Client: The target is a CheW-like domain-containing protein from Cyanobacteriota: MDVDAAIAAAPTPLPNTASLADAPPEAIAETAEEQFLQVTVNGDLPLLLPGVNLVEIMKLTIGQVVPMFDMAPWVMGIYNWRGDMLWIADLGHFLGFAPWYRQAEATTRHTVVVIKPPYDRDQPAQEPPATLGLVVSAVEAMVAYPASTMQPLEGGLEGAIAAIEPGLQPFLQGCFPDGQGRLVLDGTAVLAAMARS

The starting minibinder is: SKKKLKKVKKRLKKLGYDLDKIKDLYDNAEDDEDKRAIIFYLLMGGNLDESEKMTPEERKKYFRKFKKQMKRFFPGLDDDFFDFDGFFDD

The two are predicted to dock like this:
Amino acid sequence: MDVDAAIAAAPTPLPNTASLADAPPEAIAETAEEQFLQVTVNGDLPLLLPGVNLVEIMKLTIGQVVPMFDMAPWVMGIYNWRGDMLWIADLGHFLGFAPWYRQAEATTRHTVVVIKPPYDRDQPAQEPPATLGLVVSAVEAMVAYPASTMQPLEGGLEGAIAAIEPGLQPFLQGCFPDGQGRLVLDGTAVLAAMARS
Amino acid sequence: SKKKLKKVKKRLKKLGYDLDKIKDLYDNAEDDEDKRAIIFYLLMGGNLDESEKMTPEERKKYFRKFKKQMKRFFPGLDDDFFDFDGFFDD
């Protein structure tokens, strides 16, 4: 008896999860998709932010952010976020672009992406995570890609990225080869570098 | 730190506070931590009338909470960042 023919002939439908459960572990990992938030920085630069860092997207007016003294120039200040203090930073300025207030289409309303370090199961949450609000030019969409298809930044891409802005280099973890050169921001590296400032 | 205090005074004026009214609250503060709490609360845009109605322990509780939250992301912020000693000393 052909086992495949017997399964196809059975009146009982195949279990919803049987095909995934039978797949080799490597094949499951290769097809797993990760979520990314597509943002625009500096008015026109599309970047992907990994969903593992994403907490929330919100709008703020500049008057809602309290400037602080003696901080790095890209630190915009603090915001009372649901009873907690949240630092707000100008992501484009941090990466080496002009600050938000020098851009041609400067606005009084900011798009803010709240990010955090990824969950660390070796350090259970005794304290809230170190979150940060990043001002971006726009939030476009959530997109999904198989994580295994991310390509390193190689060849002429390093020169092209430096031509855009050299400050990007340390904070890009790769790109997706969908013909559009979708650069992936390393949100964890951004958080770590900002915290060390 | 004298440059910091000058910047803080300028910021409080820009926010619309009357420094003489702040001085009254500051001079009647319980201790140095309460003085720092008063200045920091107002820098955050806090209402002066509400600060006057708080007990010293309420002001210090908010200050300790904010300080802890601000250090959560920037753990290198030290006590000097939150130190406003001598704010009204000339």
């Amino acid at each position: 008896m052909d086992v495949d023919a017997a399964i196809a002939a059975a009146p009982t439908p195949l279990p919803n999860t049987a095909s995934l459960a039978d797949a080799p572990p490597e094949a499951i990992a290769e097809t797993a998709e990760e979520q990314f938030l597509q943002v625009t920085v500096n008015g026109d630069l599309p970047l992907l932010l990994p969903g593992v860092n994403l907490v929330e997207i919100m709008k703020l007016t500049i008057g809602q952010v309290v400037p602080m003294f003696d901080m790095a120039p890209w630190v915009m200040g603090i915001y009372n976020w649901r009873g907690d203090m949240l630092w707000i930073a100008d992501l484009g300025h941090f990466l080496g672009f002009a600050p938000w207030y020098r851009q041609a289409e400067a606005t009084t309303r900011h798009t803010v992406v709240v990010i955090k370090p990824p969950y660390d199961r070796d350090q259970p949450a005794q304290e809230p995570p170190a979150t940060l609000g990043l001002v971006v030019s726009a939030v476009e969409a959530m997109v999904a890609y198989p994580a295994s298809t991310m390509q390193p930044l190689e060849g002429g891409l390093e020169g092209a990225i430096a031509a855009i802005e050299p400050g990007l280099q340390p904070f890009l973890q790769g790109c997706f080869p969908d013909g559009q050169g979708r650069l992936v921001l390393d949100g964890t590296a951004v958080l770590a570098a900002m915290a060390r400032s | 730190s004298k440059k910091k205090l000058k910047k803080v005074k300028k910021r409080l004026k820009k926010l619309g506070y009357d420094l003489d009214k702040i001085k009254d609250l500051y001079d009647n503060a319980e201790d140095d931590e309460d003085k720092r709490a008063i200045i920091f609360y107002l820098l955050m845009g806090g209402n002066l009338d509400e600060s006057e109605k708080m007990t010293p322990e309420e002001r210090k509780k908010y200050f300790r909470k904010f300080k802890k939250q601000m250090k959560r992301f920037f753990p290198g912020l030290d006590d000097d960042f939150f130190d406003f000693d001598g704010f009204f000393d000339d």

Consultant: Every structure and binding outcome here is computed, with no experimental measurement behind it.

Client: The first round makes M70L and F74L. Binder Met70 touches target Met68, Ile78 and Trp87, while binder Phe74 sits against target Met71, Trp74, Val75, Trp87 and Ala195. Improvement or liability?

Consultant: A large predicted liability, with no reliable bound structure. Two leucines may fill this hydrophobic patch poorly.

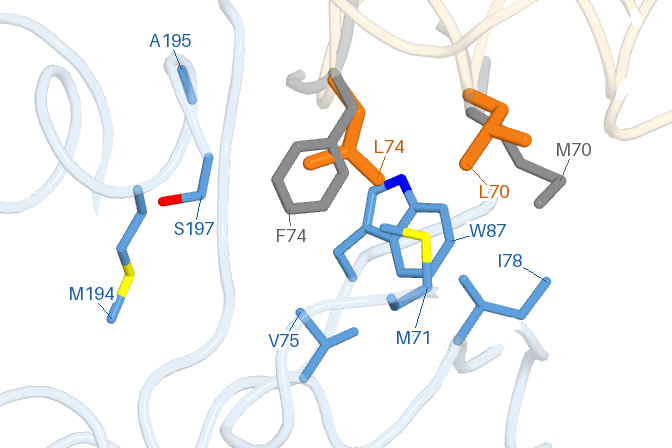
F74L and M70L overlaid on the earlier pose near target Met71, Ile78 and Trp87, with old side chains gray, new ones orange and target residues blue. These views use one predicted model apiece and draw its polar contacts as dashes; some don't hold up in repeat predictions, and the text doesn't count them.

Client: Summarise the consequence of Q69W with M70W. Both lie in binder helix 5, where Gln69 hydrogen-bonds to target Asp84 and the Met85 backbone.

Consultant: Greatly reduced predicted binding, and no trustworthy pose. Adjacent tryptophans may be too bulky here.

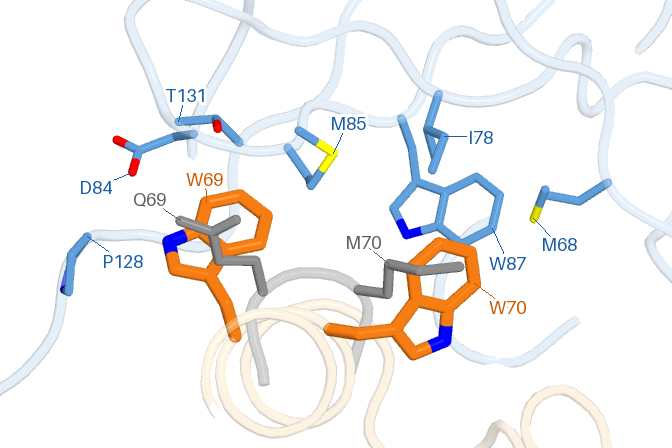
M70W and Q69W overlaid on the earlier pose near target Asp84, Met85 and Trp87.

Client: Would you expect L43A with M70L to help? Leu43, in binder helix 3, rests on target Phe69.

Consultant: No, they should hinder engagement badly. The placement becomes uncertain, perhaps because alanine offers too little hydrophobic surface, though either mutation could be responsible.

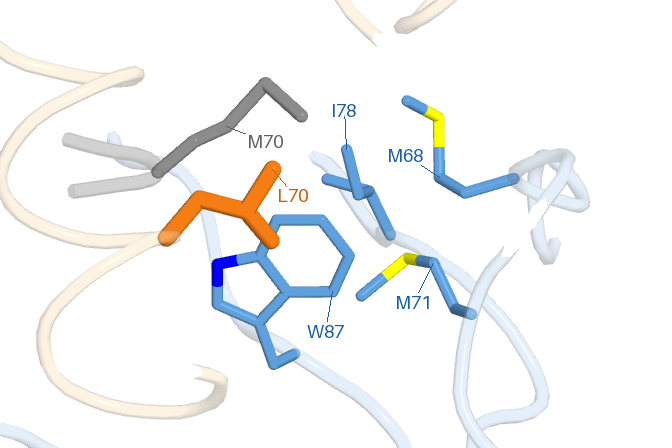
M70L beside target Met68, Ile78 and Trp87.

Client: Do M44L and Q69E improve binding? Binder Met44 contacts target Val66, Ile78 and Met85, and Gln69 has its two hydrogen bonds.

Consultant: They improve predicted binding, so both carry forward. Leu44 only grazes the target. Glu69 keeps the backbone bond but brings like charge near target Asp84. Binder Lys65 gains a salt bridge to that aspartate, which may compensate.

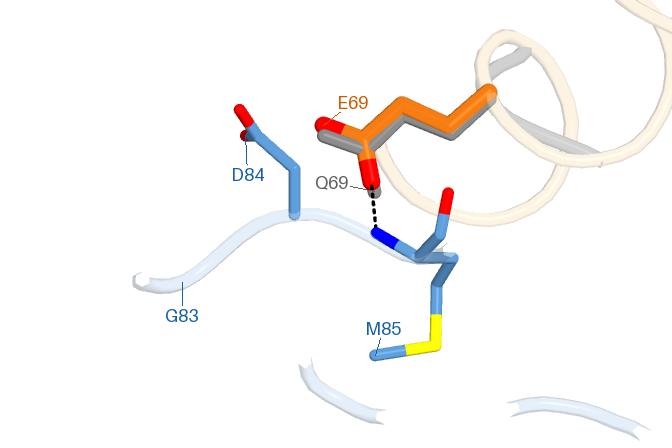
Q69E beside target Gly83, Asp84 and Met85.

Client: What follows from K65N with F66D? Besides that bridge, Lys65 bonds to the target's Gly83 backbone, and binder Phe66 leans on target Met85.

Consultant: Much weaker predicted binding, without a dependable pose. Swapping positive charge for negative near target Asp84 probably adds repulsion, and an aromatic contact goes too.

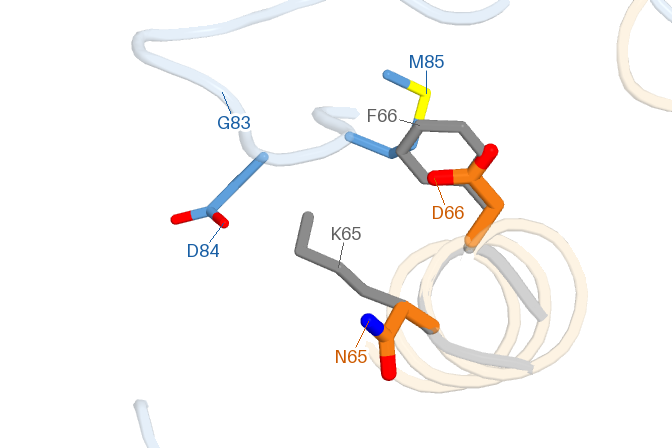
K65N and F66D overlaid on the earlier pose near target Gly83, Asp84 and Met85.

Client: Should R11M, L43A, E69P and F73Y help? Arg11, in binder helix 1, bonds to the target's Pro67 backbone. Binder Phe73 nestles among target Ala130, Leu132, Leu191, Met194 and Ala195.

Consultant: No, they should severely hinder engagement, and no convincing complex emerges. Proline could distort helix 5, and tyrosine's hydroxyl may not suit that nonpolar pocket.

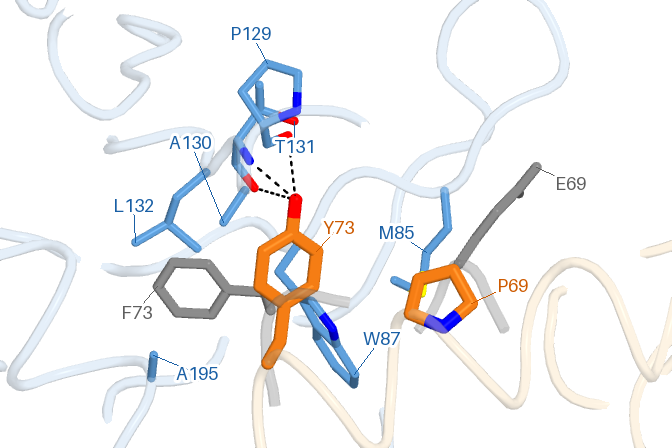
F73Y and E69P near target Met85, Ala130 and Leu132.

Client: Are R11L, F73Q, F74Y and F81Y a gain or a liability? Phe81, on a binder loop, touches target Met68 and Met71.

Consultant: A major predicted liability, with the pose unresolved. Three phenylalanines become more polar together, plausibly spoiling hydrophobic packing.

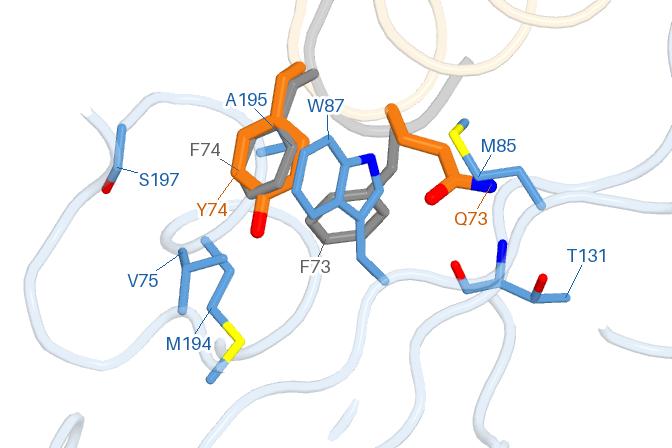
F74Y and F73Q near target Trp87, Met194 and Ala195.

Client: Summarise R11N, L43M, K65G and F81I, which replace binder contacts with target Pro67, Phe69, Asp84 and Met71, among others.

Consultant: Sharply reduced predicted binding. Asn11 hardly reaches target Pro67, Met43 shifts to Val66, Gly65 makes no lasting contact, and Ile81 keeps only Met68. Losing both the salt bridge and a ring probably contributes.

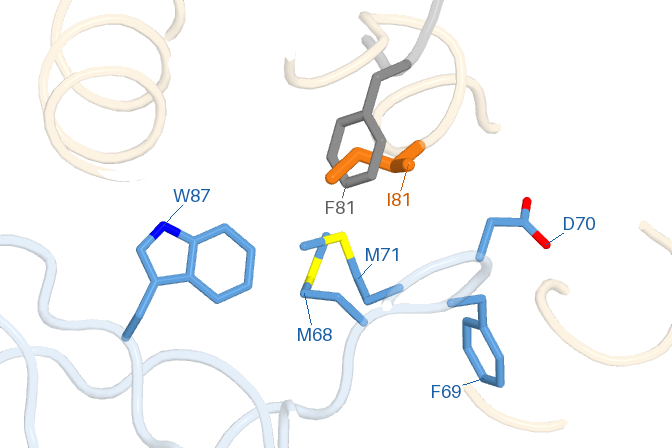
F81I near target Met68, Phe69 and Met71.

Client: Would R11Q, D34E, F40W and G76Q help? Of the old residues, only Arg11 holds a steady contact, with target Pro67.

Consultant: Yes, they should help, and all four join the best design so far. Gln11 still touches Pro67, Trp40 reaches target Met68 and Phe69, and Gln76 bonds to the target's Ser197 backbone. Glu34 stays out of contact. The added contacts may explain the gain, though none is tested alone.

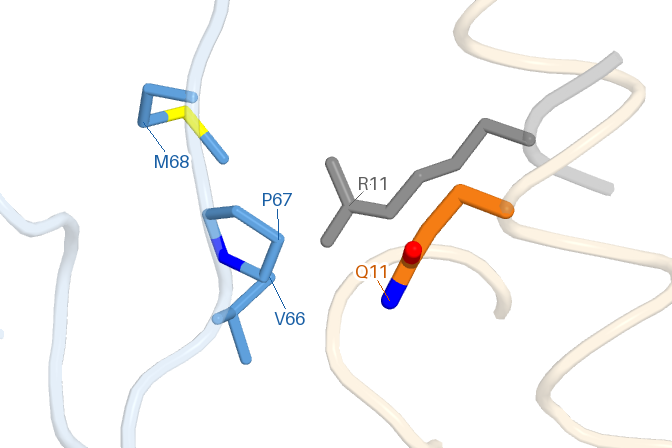
R11Q beside target Val66, Pro67 and Met68.

Client: Do K4R, W40F, E69Q and M70L improve things? Binder Lys4 and Trp40 both touch target Phe69, Glu69 adjoins Asp84, and Met70 contacts Ile78 and Trp87.

Consultant: They're a predicted liability. Arg4 pairs with target Asp70, Gln69 bonds to Asp84, and Leu70 keeps its predecessor's contacts, so leucine can fit there. But Phe40 falls out of contact and binder Lys65 loses its bridge, which may outweigh those gains.

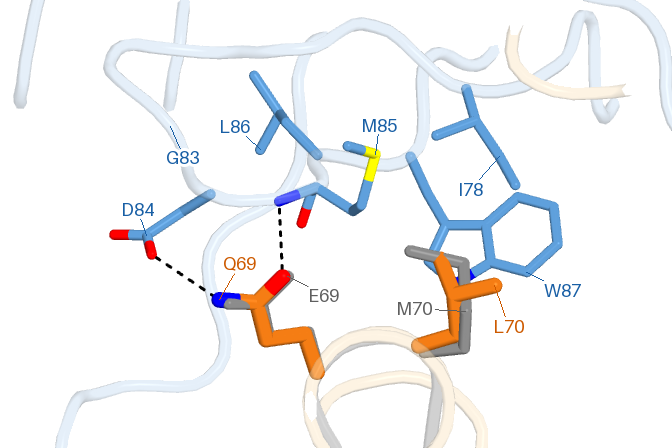
M70L and E69Q near target Ile78, Asp84 and Trp87.

Client: What is the consequence of E69T with R72M? Glu69 bonds to the target's Met85 backbone, and binder Arg72 lies along target Pro128 and Ala130.

Consultant: Greatly reduced predicted binding. Met72 preserves that packing, while Thr69 only brushes Met85. Threonine may be too short for the hydrogen bond, and arginine's charge could matter too.

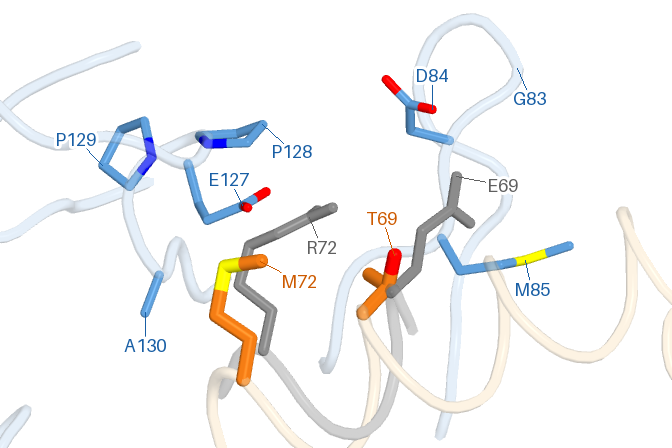
R72M and E69T near target Met85, Pro128 and Ala130.

Client: Would you expect help from L44F, E69G, M70L and R72N? Binder Leu44 now touches target Ile78, and the others sit as before.

Consultant: No, they should hinder engagement. Phe44 adds target Val66, Leu70 adds Met85, and Asn72 hydrogen-bonds to Gln126 and Pro128. However, Gly69 loses the backbone bond and binder Lys65 its bridge, again suggesting that region matters.

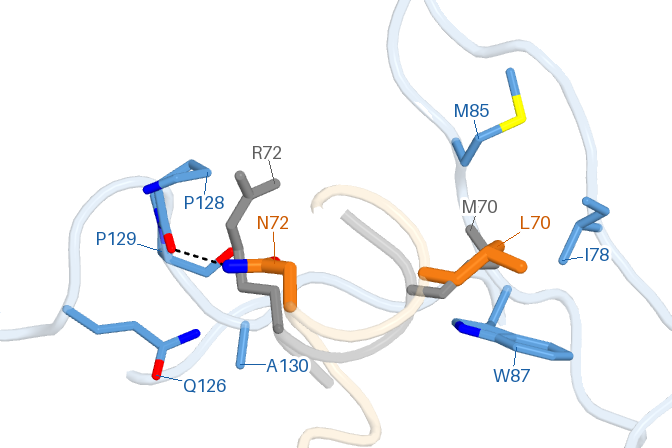
M70L and R72N near target Trp87, Gln126 and Pro128.

Client: Is Q11T with F81Q an improvement? Gln11 touches target Pro67, and Phe81 now lies against target Phe69 and Met71.

Consultant: It's a heavy predicted liability, leaving the binding mode in doubt. Polar glutamine is probably a poor substitute for a ring on that greasy loop.

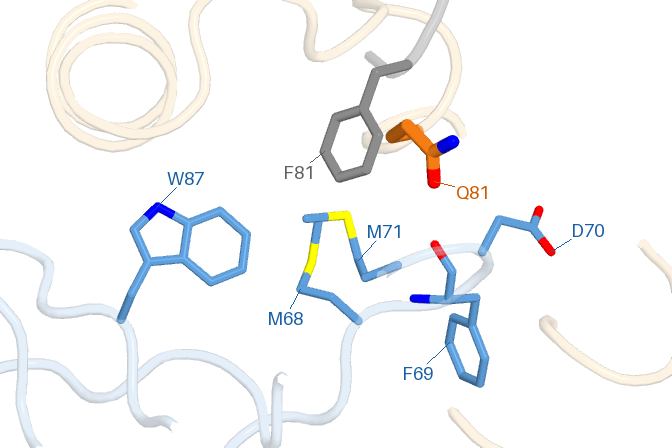
F81Q near target Met68, Phe69 and Met71.

Client: Summarise L15A with F66Y. Binder Leu15 has no persistent target contact, while Phe66 meets target Ile78 and Met85.

Consultant: Enhanced predicted binding, giving a new best design so far. Ala15 remains out of contact and Tyr66 keeps only Met85. Binder Gln11 gains a bond to the target's Pro67 backbone, Leu43 reaches Met68, and Leu44 reaches Met85, so the benefit may be indirect.

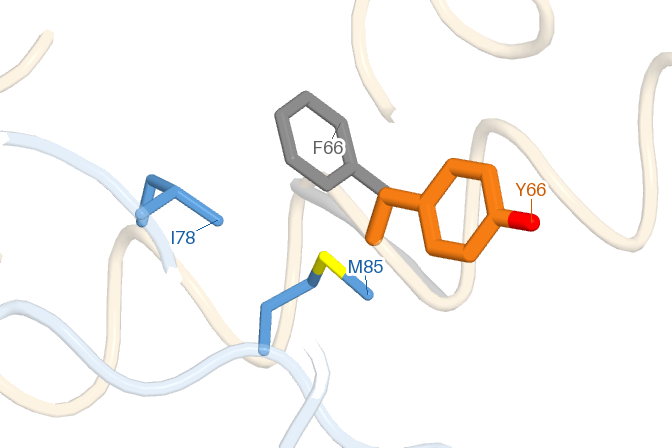
F66Y beside target Ile78 and Met85.

Client: Should L43M with F73L help? Leu43 now contacts target Val66 and Met68, and Phe73 occupies its pocket by Leu132.

Consultant: No, they should hinder engagement greatly, with no credible pose. Methionine at 43 has appeared in a bound model before, so I suspect leucine underfills the pocket.

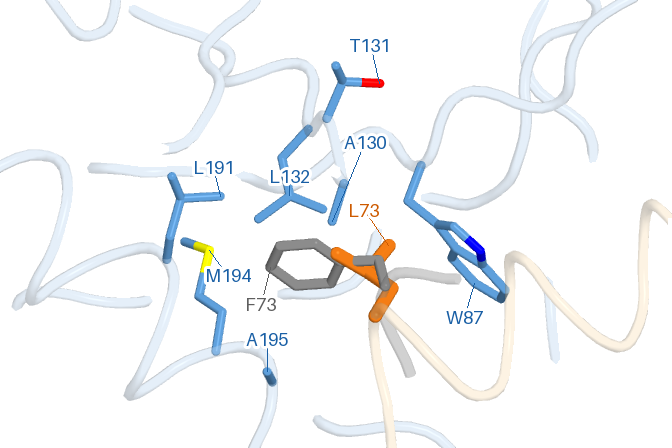
F73L near target Leu132, Leu191 and Met194.

Client: Do L43Y and K68R help or hurt? Leu43 sits as before, and binder Lys68 forms a salt bridge with target Glu127.

Consultant: Neither; the prediction is about neutral, so they aren't kept. Tyr43 adds target Phe69 and a bond to the Pro67 backbone, but Gln11 loses its bond there and Arg68 disengages. These effects may cancel.

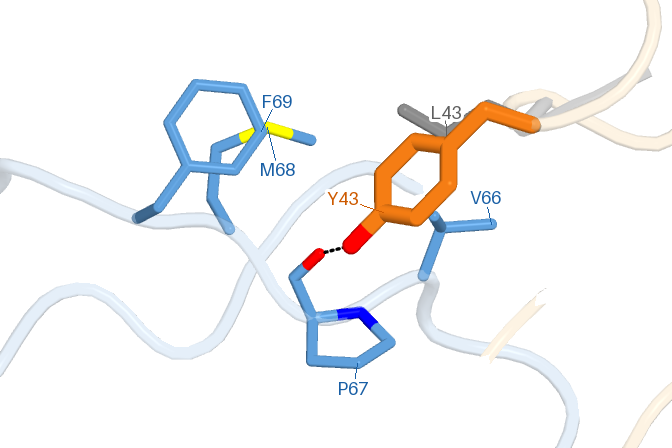
L43Y beside target Val66, Pro67, Met68 and Phe69.

Client: What comes of Q11A, E69R, R72H and F74L? The old residues contact target Pro67, Met85, Pro128 and Trp87 respectively, among others.

Consultant: Far weaker predicted binding, and no settled pose. Arginine might seem suited to target Asp84, but these mutations together probably disturb too many supporting contacts.

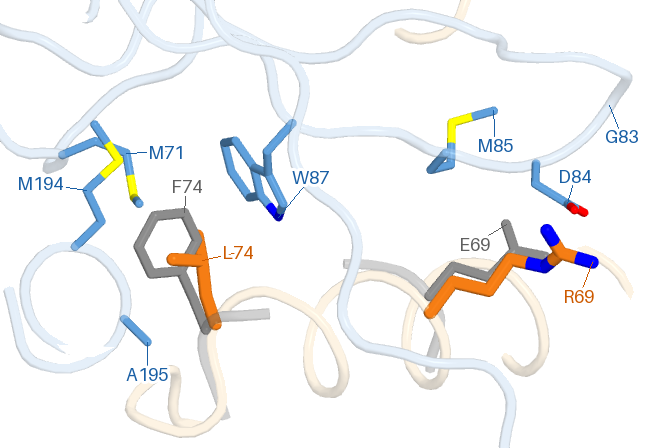
F74L and E69R overlaid on the earlier pose near target Met71, Asp84 and Trp87.

Client: Which design is best overall?

Consultant: The one carrying R11Q, L15A, D34E, F40W, M44L, F66Y, Q69E and G76Q. Its modelled interface is confident, and it is predicted to bind far better than the start: SKKKLKKVKKQLKKAGYDLDKIKDLYDNAEDDEEKRAIIWYLLLGGNLDESEKMTPEERKKYFRKYKKEMKRFFPQLDDDFFDFDGFFDD

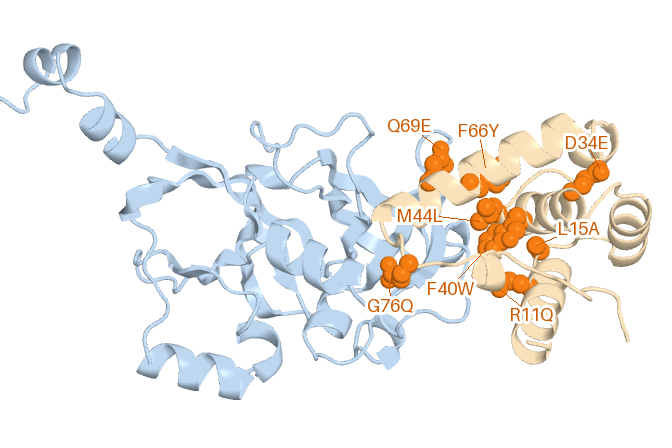
The final complex, with the target pale blue, the binder pale orange and changed side chains as orange spheres.

Client: What does this target want from a binder?

Consultant: The predictions favor a broad hydrophobic face. Binder Phe73 fills the pocket by target Leu132, Leu191 and Met194, while Phe74 and Phe81 cover target Met71 and its surroundings. Every variant replacing one of these rings fares much worse, though always alongside other mutations. Binder Met70 suits target Ile78 and Trp87, Trp40 reaches Met68 and Phe69, and Leu43, Leu44 and Tyr66 cover the stretch from Val66 to Met85.

Around that face, the models favor binder Lys65 paired with target Asp84, Glu69 bonding to the Met85 backbone, Arg72 along Pro128, and glutamines at 11 and 76 bonding to target backbone. They argue against smaller or polar replacements for the three phenylalanines, crowding binder positions 69 and 70 with tryptophans, shortening 69, or giving up the positive charge at 65.